The target is the bacterial endoribonuclease YoeB.

Target sequence: MGKIRQKIYRKIVELIKDIDRSPFLGLGKPEPLKYELSGFWSRRINDEHRLVYQVTDTEIVIIACKYHYAE

Starting binder, a nanobody: QVQLAETGGGLVQPGGARTLSCAASESITSLLAVGWYRQAPGKPRELVAEILFIGEIFYGDSLKGRFTISRDNAANTVNLQMNNLAPEDTALYYCNAIKIVNYEGVDYWGQGTQVTVSS

Modelled complex:
């Protein structure tokens, strides 16, 4: 697993580009989150990691660390 | 433009411990990665430790489990705890951040903090 770093980097960049193009559909099985995370979405990076983001009327905000803290 | 400020360097006795801290001018949760590199004279800069915003951590091969990286989102810092220091750990330690700009990773570097382990 010493080479996993580069795969994670590429996937994150790929997902961000896809989210910017299409916030609710596309790569990584976009899912709306519920309850205390209502208004947030997730995309799968791999089996263990997800990229969490918020979609507002004017922007998309990537909030992976907030998702980590809420768990 | 991300600015990074390192603190915690100095002179340390062999076997000692030290914590380095890196403060960032932006929220560390908006950066792809924040971590530490080091460079000894005449050697290439090498990865010490790095934490991605998703929480995944990578360590350099030469550390043998003696160093621990952590982040404090409330303080907006990334910290490097160094234990059992030896003369070979003497180096200039740099904070590094990677921010995605136009779908590319852009590196930002602090000015570095010197850690010197006396022989």
């Amino acid at each position: 697993m010493g080479k996993i770093r580069q795969k994670i980097y590429r996937k994150i960049v790929e997902l961000i580009k896809d989210i910017d193009r299409s916030p609710f559909l596309g790569l990584g099985k976009p899912e709306p989150l519920k309850y205390e995370l209502s208004g947030f979405w997730s995309r799968r990076i791999n089996d263990e990691h997800r990229l969490v983001y918020q979609v507002t009327d004017t922007e998309i905000v990537i909030i992976a660390c907030k998702y980590h803290y809420a768990e | 433009q991300v600015q990074l400020a390192e603190t915690g360097g100095g002179l340390v006795q062999p076997g000692g411990a030290r914590t380095l801290s890196c403060a960032a001018s932006e929220s560390i949760t908006s950066l792809l990665a924040v971590g530490w590199y080091r460079q000894a004279p005449g050697k290439p800069r090498e990865l010490v430790a790095e934490i991605l915003f998703i929480g995944e951590i990578f360590y350099g091969d030469s550390l043998k489990g003696r160093f621990t990286i952590s982040r404090d989102n409330a303080a907006n810092t990334v910290n490097l705890q160094m234990n059992n220091l030896a003369p070979e750990d003497t180096a200039l330690y740099y904070c590094n951040a990677i921010k995605i700009v136009n779908y590319e990773g852009v590196d930002y570097w602090g000015q570095g903090t010197q850690v010197t382990v006396s022989s």

All structures and binding effects here are computed rather than measured, so they may be mistaken.

Step 1 is L32→F + F53→Y + Y103→R. In the starting binder, L32 (CDR1) rests on target Y9 and I12, F53 (CDR2) meets target I12, L51, I62 and A64, and Y103 (CDR3) lies against target K17 and hydrogen-bonds to target D20. Introducing these substitutions decreases the predicted affinity. The variant has no reliable modelled pose. A hydroxyl added to a nonpolar patch or the removal of the tyrosine that bonds to D20 could be responsible. The starting design remains the running best.

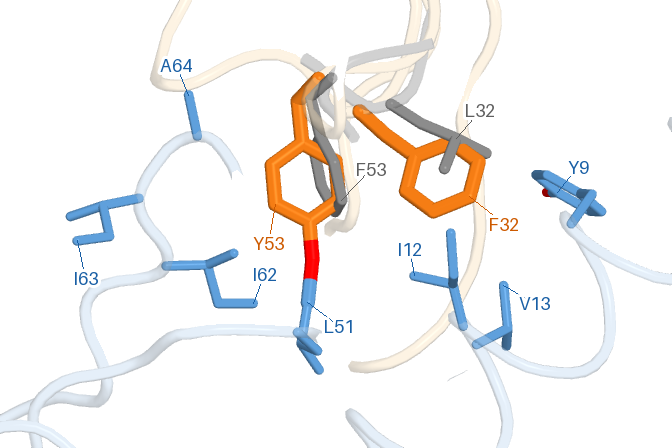
F53→Y and L32→F, with old side chains in gray, new ones in orange, and target residues including Y9, I12, L51 and I62 in blue. The close-ups each come from a single predicted structure, whose polar contacts are dashed; only those that persist from model to model count as bonds in the text.

Step 2 is F53→V + I54→Y + F58→I, all in CDR2. F53 covers the nonpolar patch around target L51, I54 touches target I12, I45, H49 and A64, and F58 leans on target R5. For this mutant, predicted binding is diminished. Its placement is uncertain, but tyrosine may be too bulky for the space I54 occupies, while the other substitutions each remove a contacting ring.

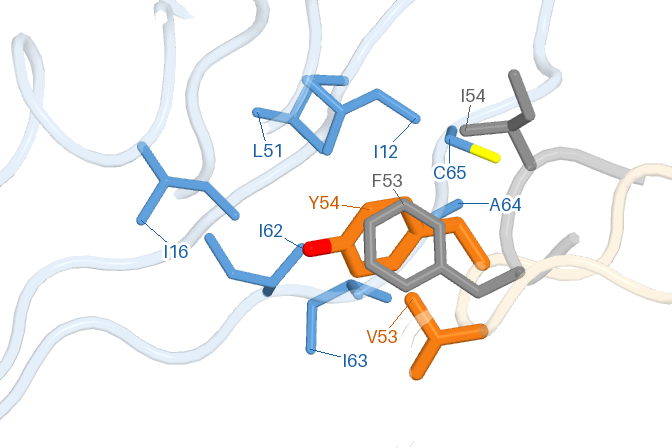
I54→Y and F53→V near target I12, L51, I62 and A64.

Step 3 is T29→D + L32→N + F58→G. Binder T29, in CDR1, has no steady partner, whereas L32 contacts target Y9 and I12 and F58 contacts target R5. Against the target, the variant is predicted to perform worse than the running best. No dependable pose emerges. A polar amide at 32 and no side chain at 58 probably give up packing on the target helix.

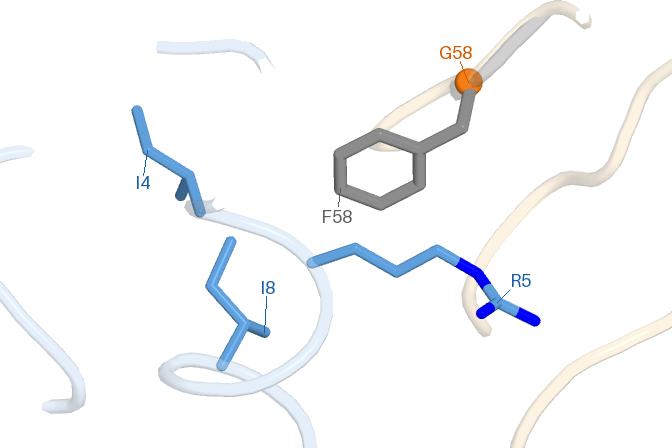
F58→G laid onto the earlier design's pose, with target I4, R5 and I8.

Step 4 is L32→I + E56→S. L32 sits against target Y9 and I12, and E56, in CDR2, hydrogen-bonds to target H49. With this pair, the binder is expected to bind less tightly. The new contacts cannot be assigned. Serine may be too short to reach H49, and isoleucine, which branches closer to the backbone than leucine, may fit the helix less well.

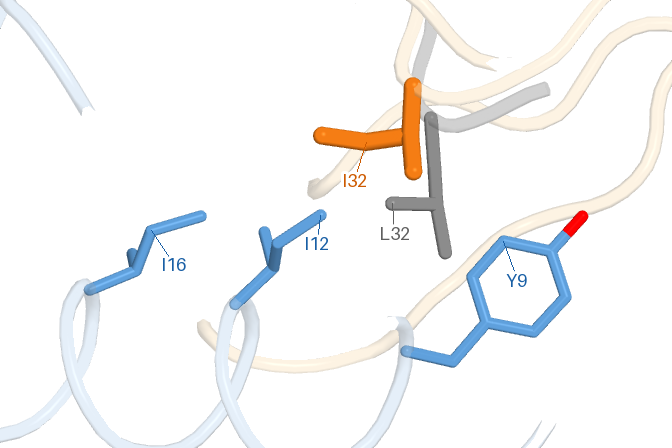
L32→I beside target Y9, I12 and I16.

Step 5 evaluates I54→T + F58→W. I54 lies among target I12, I45, H49 and A64, and F58 lies along target R5. This binder is predicted to bind more weakly than the running best. Its pose is unresolved. Threonine brings a hydroxyl to a mostly nonpolar site and tryptophan needs more room than phenylalanine, so either could be at fault.

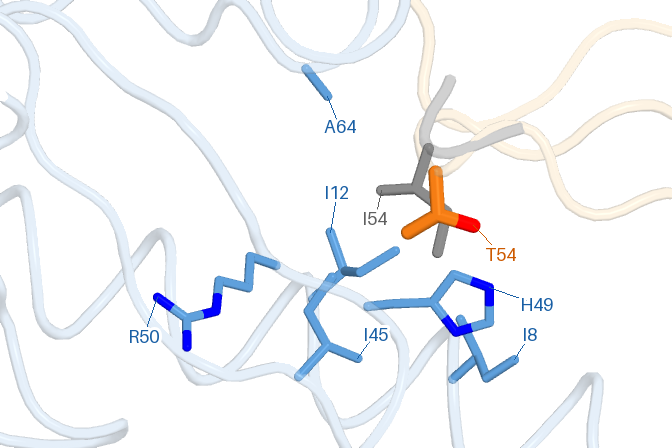
I54→T laid onto the earlier design's pose, with target I12, I45, H49 and A64.

Step 6 is L32→G + F58→M, replacing the leucine on target Y9 and I12 and the ring on target R5. Introducing the pair lowers the computed affinity. The variant cannot be placed with confidence. Glycine plausibly leaves a gap and loosens CDR1, and methionine lacks a flat face to lay against arginine. The starting design is still the running best.

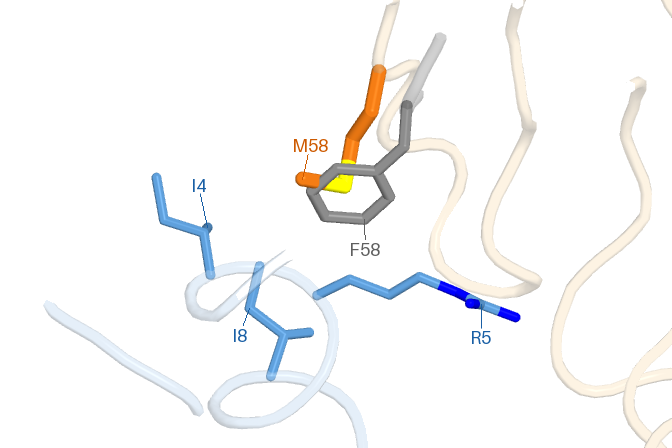
F58→M beside target I4, R5 and I8.

Step 7 is L32→F + F53→L. L32 touches target Y9 and I12, and F53 touches target I12, L51, I62 and A64. In this mutant, predicted binding is enhanced, and both substitutions are carried forward. The binder shifts, with F32 reaching target I8 as well as Y9 and I12, and L53 moving to target C65. Binder I54 gains contact with target I8 and a backbone hydrogen bond to target H49, while binder L52 trades target Y9 for R5. Hydrogen bonds from binder Y37 to target R5 and from binder E50 to target Y9 are lost. Wider coverage of the helix and a reseated CDR2 may outweigh those losses. L32→F also appears in step 1, so the accompanying substitutions matter.

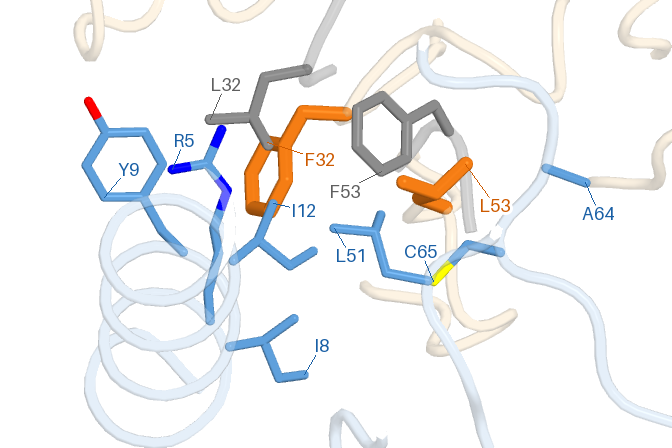
F53→L and L32→F with target I8, Y9, I12 and C65.

Step 8 is L53→M + I54→V. L53 rests on target C65, and I54 contacts target I8, I45, H49 and C65. Against the target, this variant is predicted to perform better than the running best, and takes its place. M53 stays on C65, and V54 loses I45 but keeps the other contacts, including the backbone bond to H49. These small differences do not explain the gain.

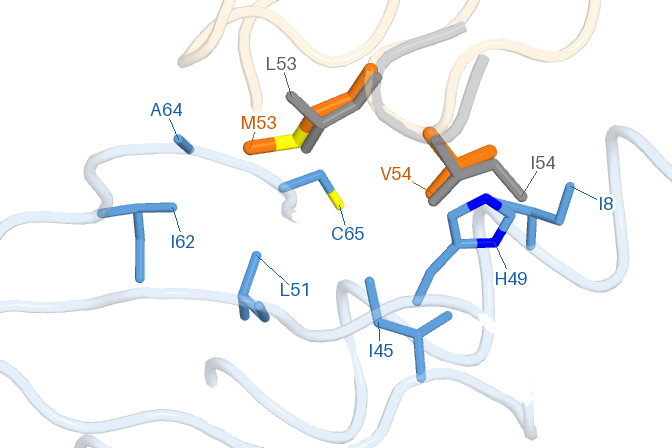
I54→V and L53→M with target I8, I45, H49 and C65.

Step 9 is V54→Q + Y103→V + E104→D. V54 touches target I8, H49 and C65. In CDR3, Y103 spans target I16, K17 and D20, and E104 only grazes target Y9. With these substitutions, the binder is expected to bind far less tightly. There is no trustworthy pose to inspect. Glutamine may be too polar for position 54, and valine at 103 cannot supply the hydroxyl that bonds to D20.

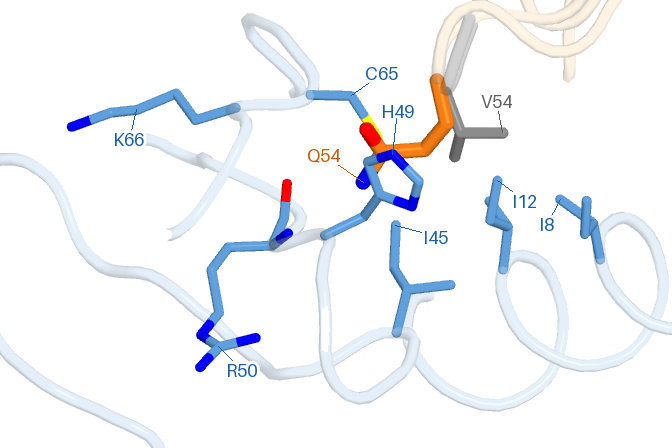
V54→Q laid onto the earlier design's pose, with target I8, I45, H49 and C65.

Step 10 evaluates S30→E + V54→E + G105→L. S30 (CDR1) brushes target I62 and I63, V54 meets target I8, H49 and C65, and the backbone of G105 (CDR3) hydrogen-bonds to target Y9. This binder is predicted to bind more weakly than the running best. In a shifted pose, E30 finds no steady partner, E54 sits against target I12, I45 and H49 without the backbone bond, and L105 covers target Y9 and V13. Binder Y37 and E50 regain their hydrogen bonds, but binder T29 loses its hold on target I63 and A64. Placing a charge between isoleucines is a likely cost, though it is not tested alone.

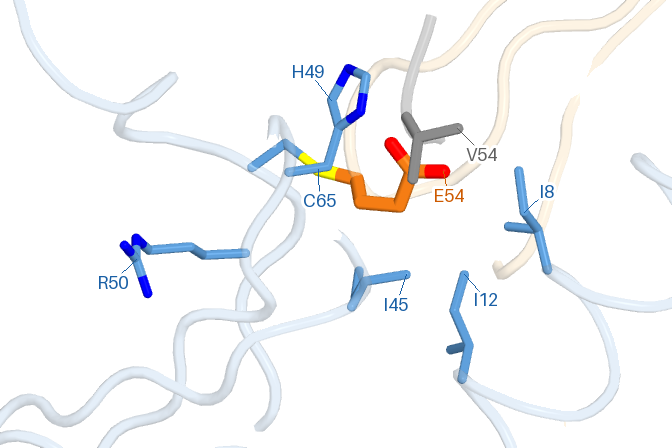
V54→E among target I8, I12, I45 and H49.

Step 11 is I100→N + Y103→H, both in CDR3. I100 lies across target Y9, I12, V13 and I16, and Y103 continues along that helix to target K17 and D20. Introducing the pair sharply decreases the predicted affinity. No clear pose results. Asparagine probably suits this hydrophobic face poorly, and histidine may fall short of D20.

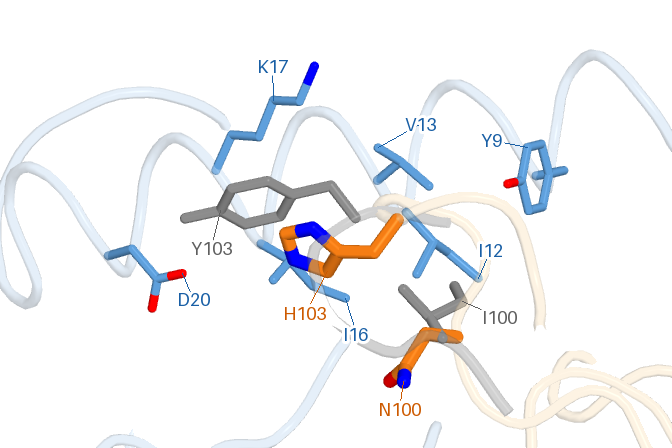
Y103→H and I100→N laid onto the earlier design's pose, with target V13, I16, K17 and D20.

Step 12 is E50→Q + M53→V, both in CDR2. E50 forms a salt bridge with target R5, and M53 touches target C65. The mutant shows diminished binding in the prediction. Q50 makes a hydrogen bond to R5 in place of the salt bridge, and V53 still touches C65. Binder F32 picks up target R5, while binder L52 loses target I8. The missing charge pair is the likeliest cause, although the shorter residue at 53 may contribute.

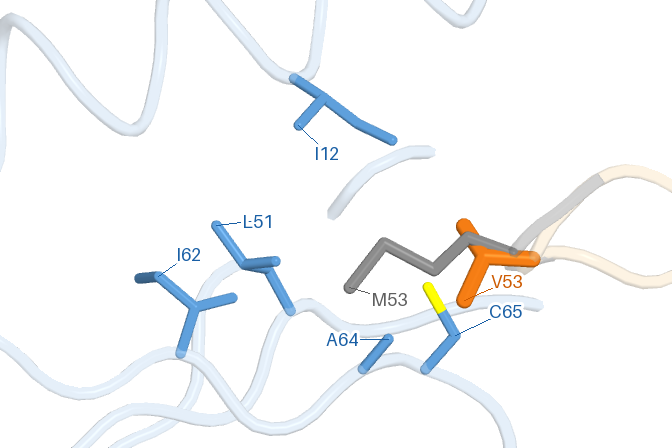
M53→V near target L51, I62, A64 and C65.

Step 13 is V54→I + Y103→L. V54 contacts target I8, H49 and C65, and Y103 contacts target I16 and K17 and bonds to target D20. Against the target, the variant is expected to perform worse than the running best. I54 keeps valine's contacts and adds target I45. L103 rests on target V13, I16 and K17 but loses D20, and binder T29 loses its hydrogen bond to the backbone of target I63. This suggests that nonpolar packing at 103 does not make up for the tyrosine's hydrogen bond, though the return to I54 may also count.

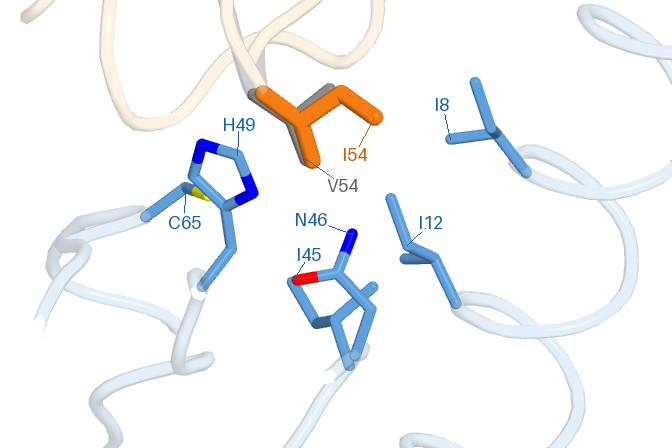
V54→I with target I8, I45, H49 and C65.

Step 14 is G55→F + F58→H + G105→N. G55, in CDR2, makes marginal contact with target Y67, F58 lies on target R5, and the G105 backbone bonds to target Y9. With these substitutions, the binder is expected to bind much less tightly. Its position on the target is unclear. A large ring at 55 could distort CDR2, and the more polar histidine may be a poorer partner for R5.

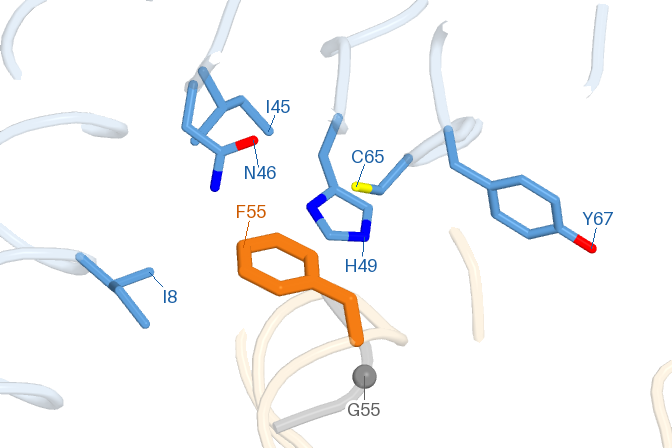
G55→F near target I45, H49, C65 and Y67.

Step 15 evaluates F32→S + V54→Y + G105→V. F32 covers target I8, Y9 and I12, V54 touches target I8, H49 and C65, and G105 bonds through its backbone to target Y9. This binder is predicted to bind far more weakly than the running best, which is still the step 8 design. The pose is too uncertain to give contacts. Serine presumably uncovers the helix, while tyrosine may crowd position 54, as suspected in step 2.

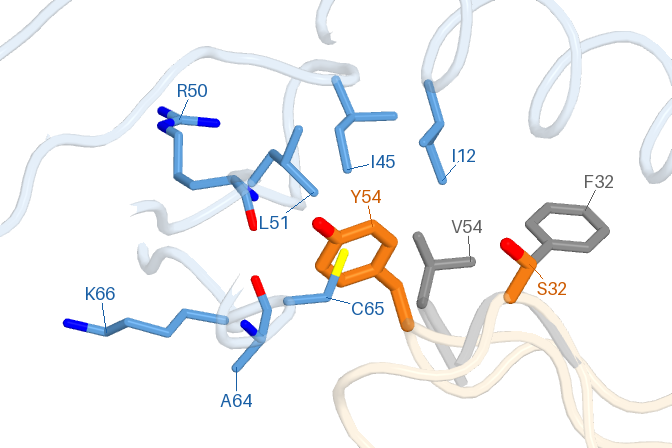
V54→Y and F32→S laid onto the earlier design's pose, with target I12, I45, L51 and C65.

Step 16 is E56→I + G105→L + V106→D. E56 now only skims target I8, G105 has its backbone bond to target Y9, and V106, in CDR3, has no lasting contact. Introducing these substitutions increases the predicted affinity, and all three are kept. The pose shifts, setting I56 against target H49 and L105 against target Y9 and V13, while D106 has no steady partner. Binder F32 trades target I8 for V13, and framework residues Y37 and L47 engage target R5. Binder T29 loses its bond to target I63, and binder E50 loses packing on R5 but keeps the salt bridge. Added nonpolar contact probably drives the gain. L105 makes the same contacts in step 10, so it does not ensure an improvement by itself.

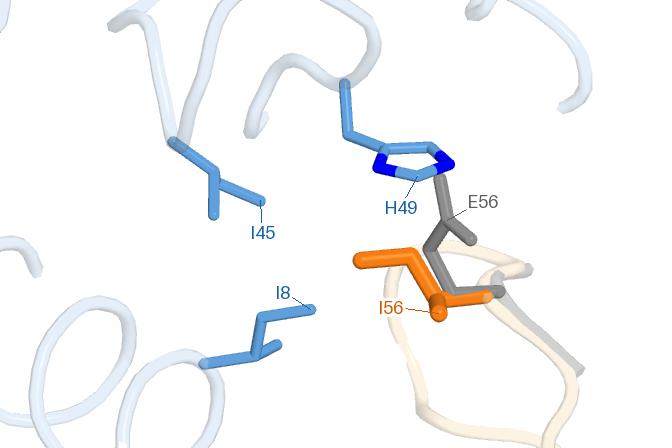
E56→I, with the old binder laid onto the new pose, beside target I8, I45 and H49.

The step 16 design is the overall best. It carries L32→F + F53→M + I54→V + E56→I + G105→L + V106→D, has a confidently modelled interface, and is predicted to bind far better than the starting design.

Final sequence: QVQLAETGGGLVQPGGARTLSCAASESITSLFAVGWYRQAPGKPRELVAEILMVGIIFYGDSLKGRFTISRDNAANTVNLQMNNLAPEDTALYYCNAIKIVNYELDDYWGQGTQVTVSS

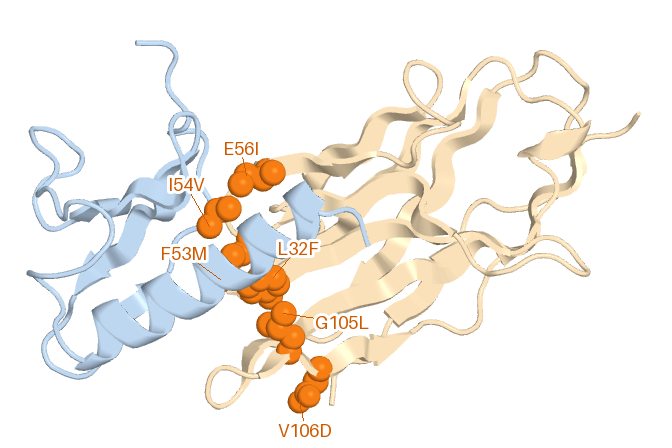
The whole final complex, with the target in pale blue, the binder in pale orange and side chains that differ from the start as orange spheres.

The predictions favor a binder that covers the YoeB helix with hydrophobic side chains and holds it at both ends with polar bonds. Binder F32, L52, I98, I100 and L105 cover the stretch around target Y9, I12 and V13. At one end, target R5 takes a negative charge from binder E50, a hydrogen bond from binder Y37 and packing from binder L47 and F58. At the other, binder Y103 lays its ring on target I16 and K17 and bonds to target D20.

Beside the helix, the predictions favor nonpolar, nonaromatic CDR2 residues: M53 on target I62, a compact V54 among target I12, I45 and L51, and I56 on target H49. They disfavor glycine or polar residues at binder position 32, polar, charged or aromatic residues at 54, a polar residue at 100, neutralizing E50, and every tested replacement of F58 or Y103. Because the substitutions always come in groups, each of these preferences is an inference.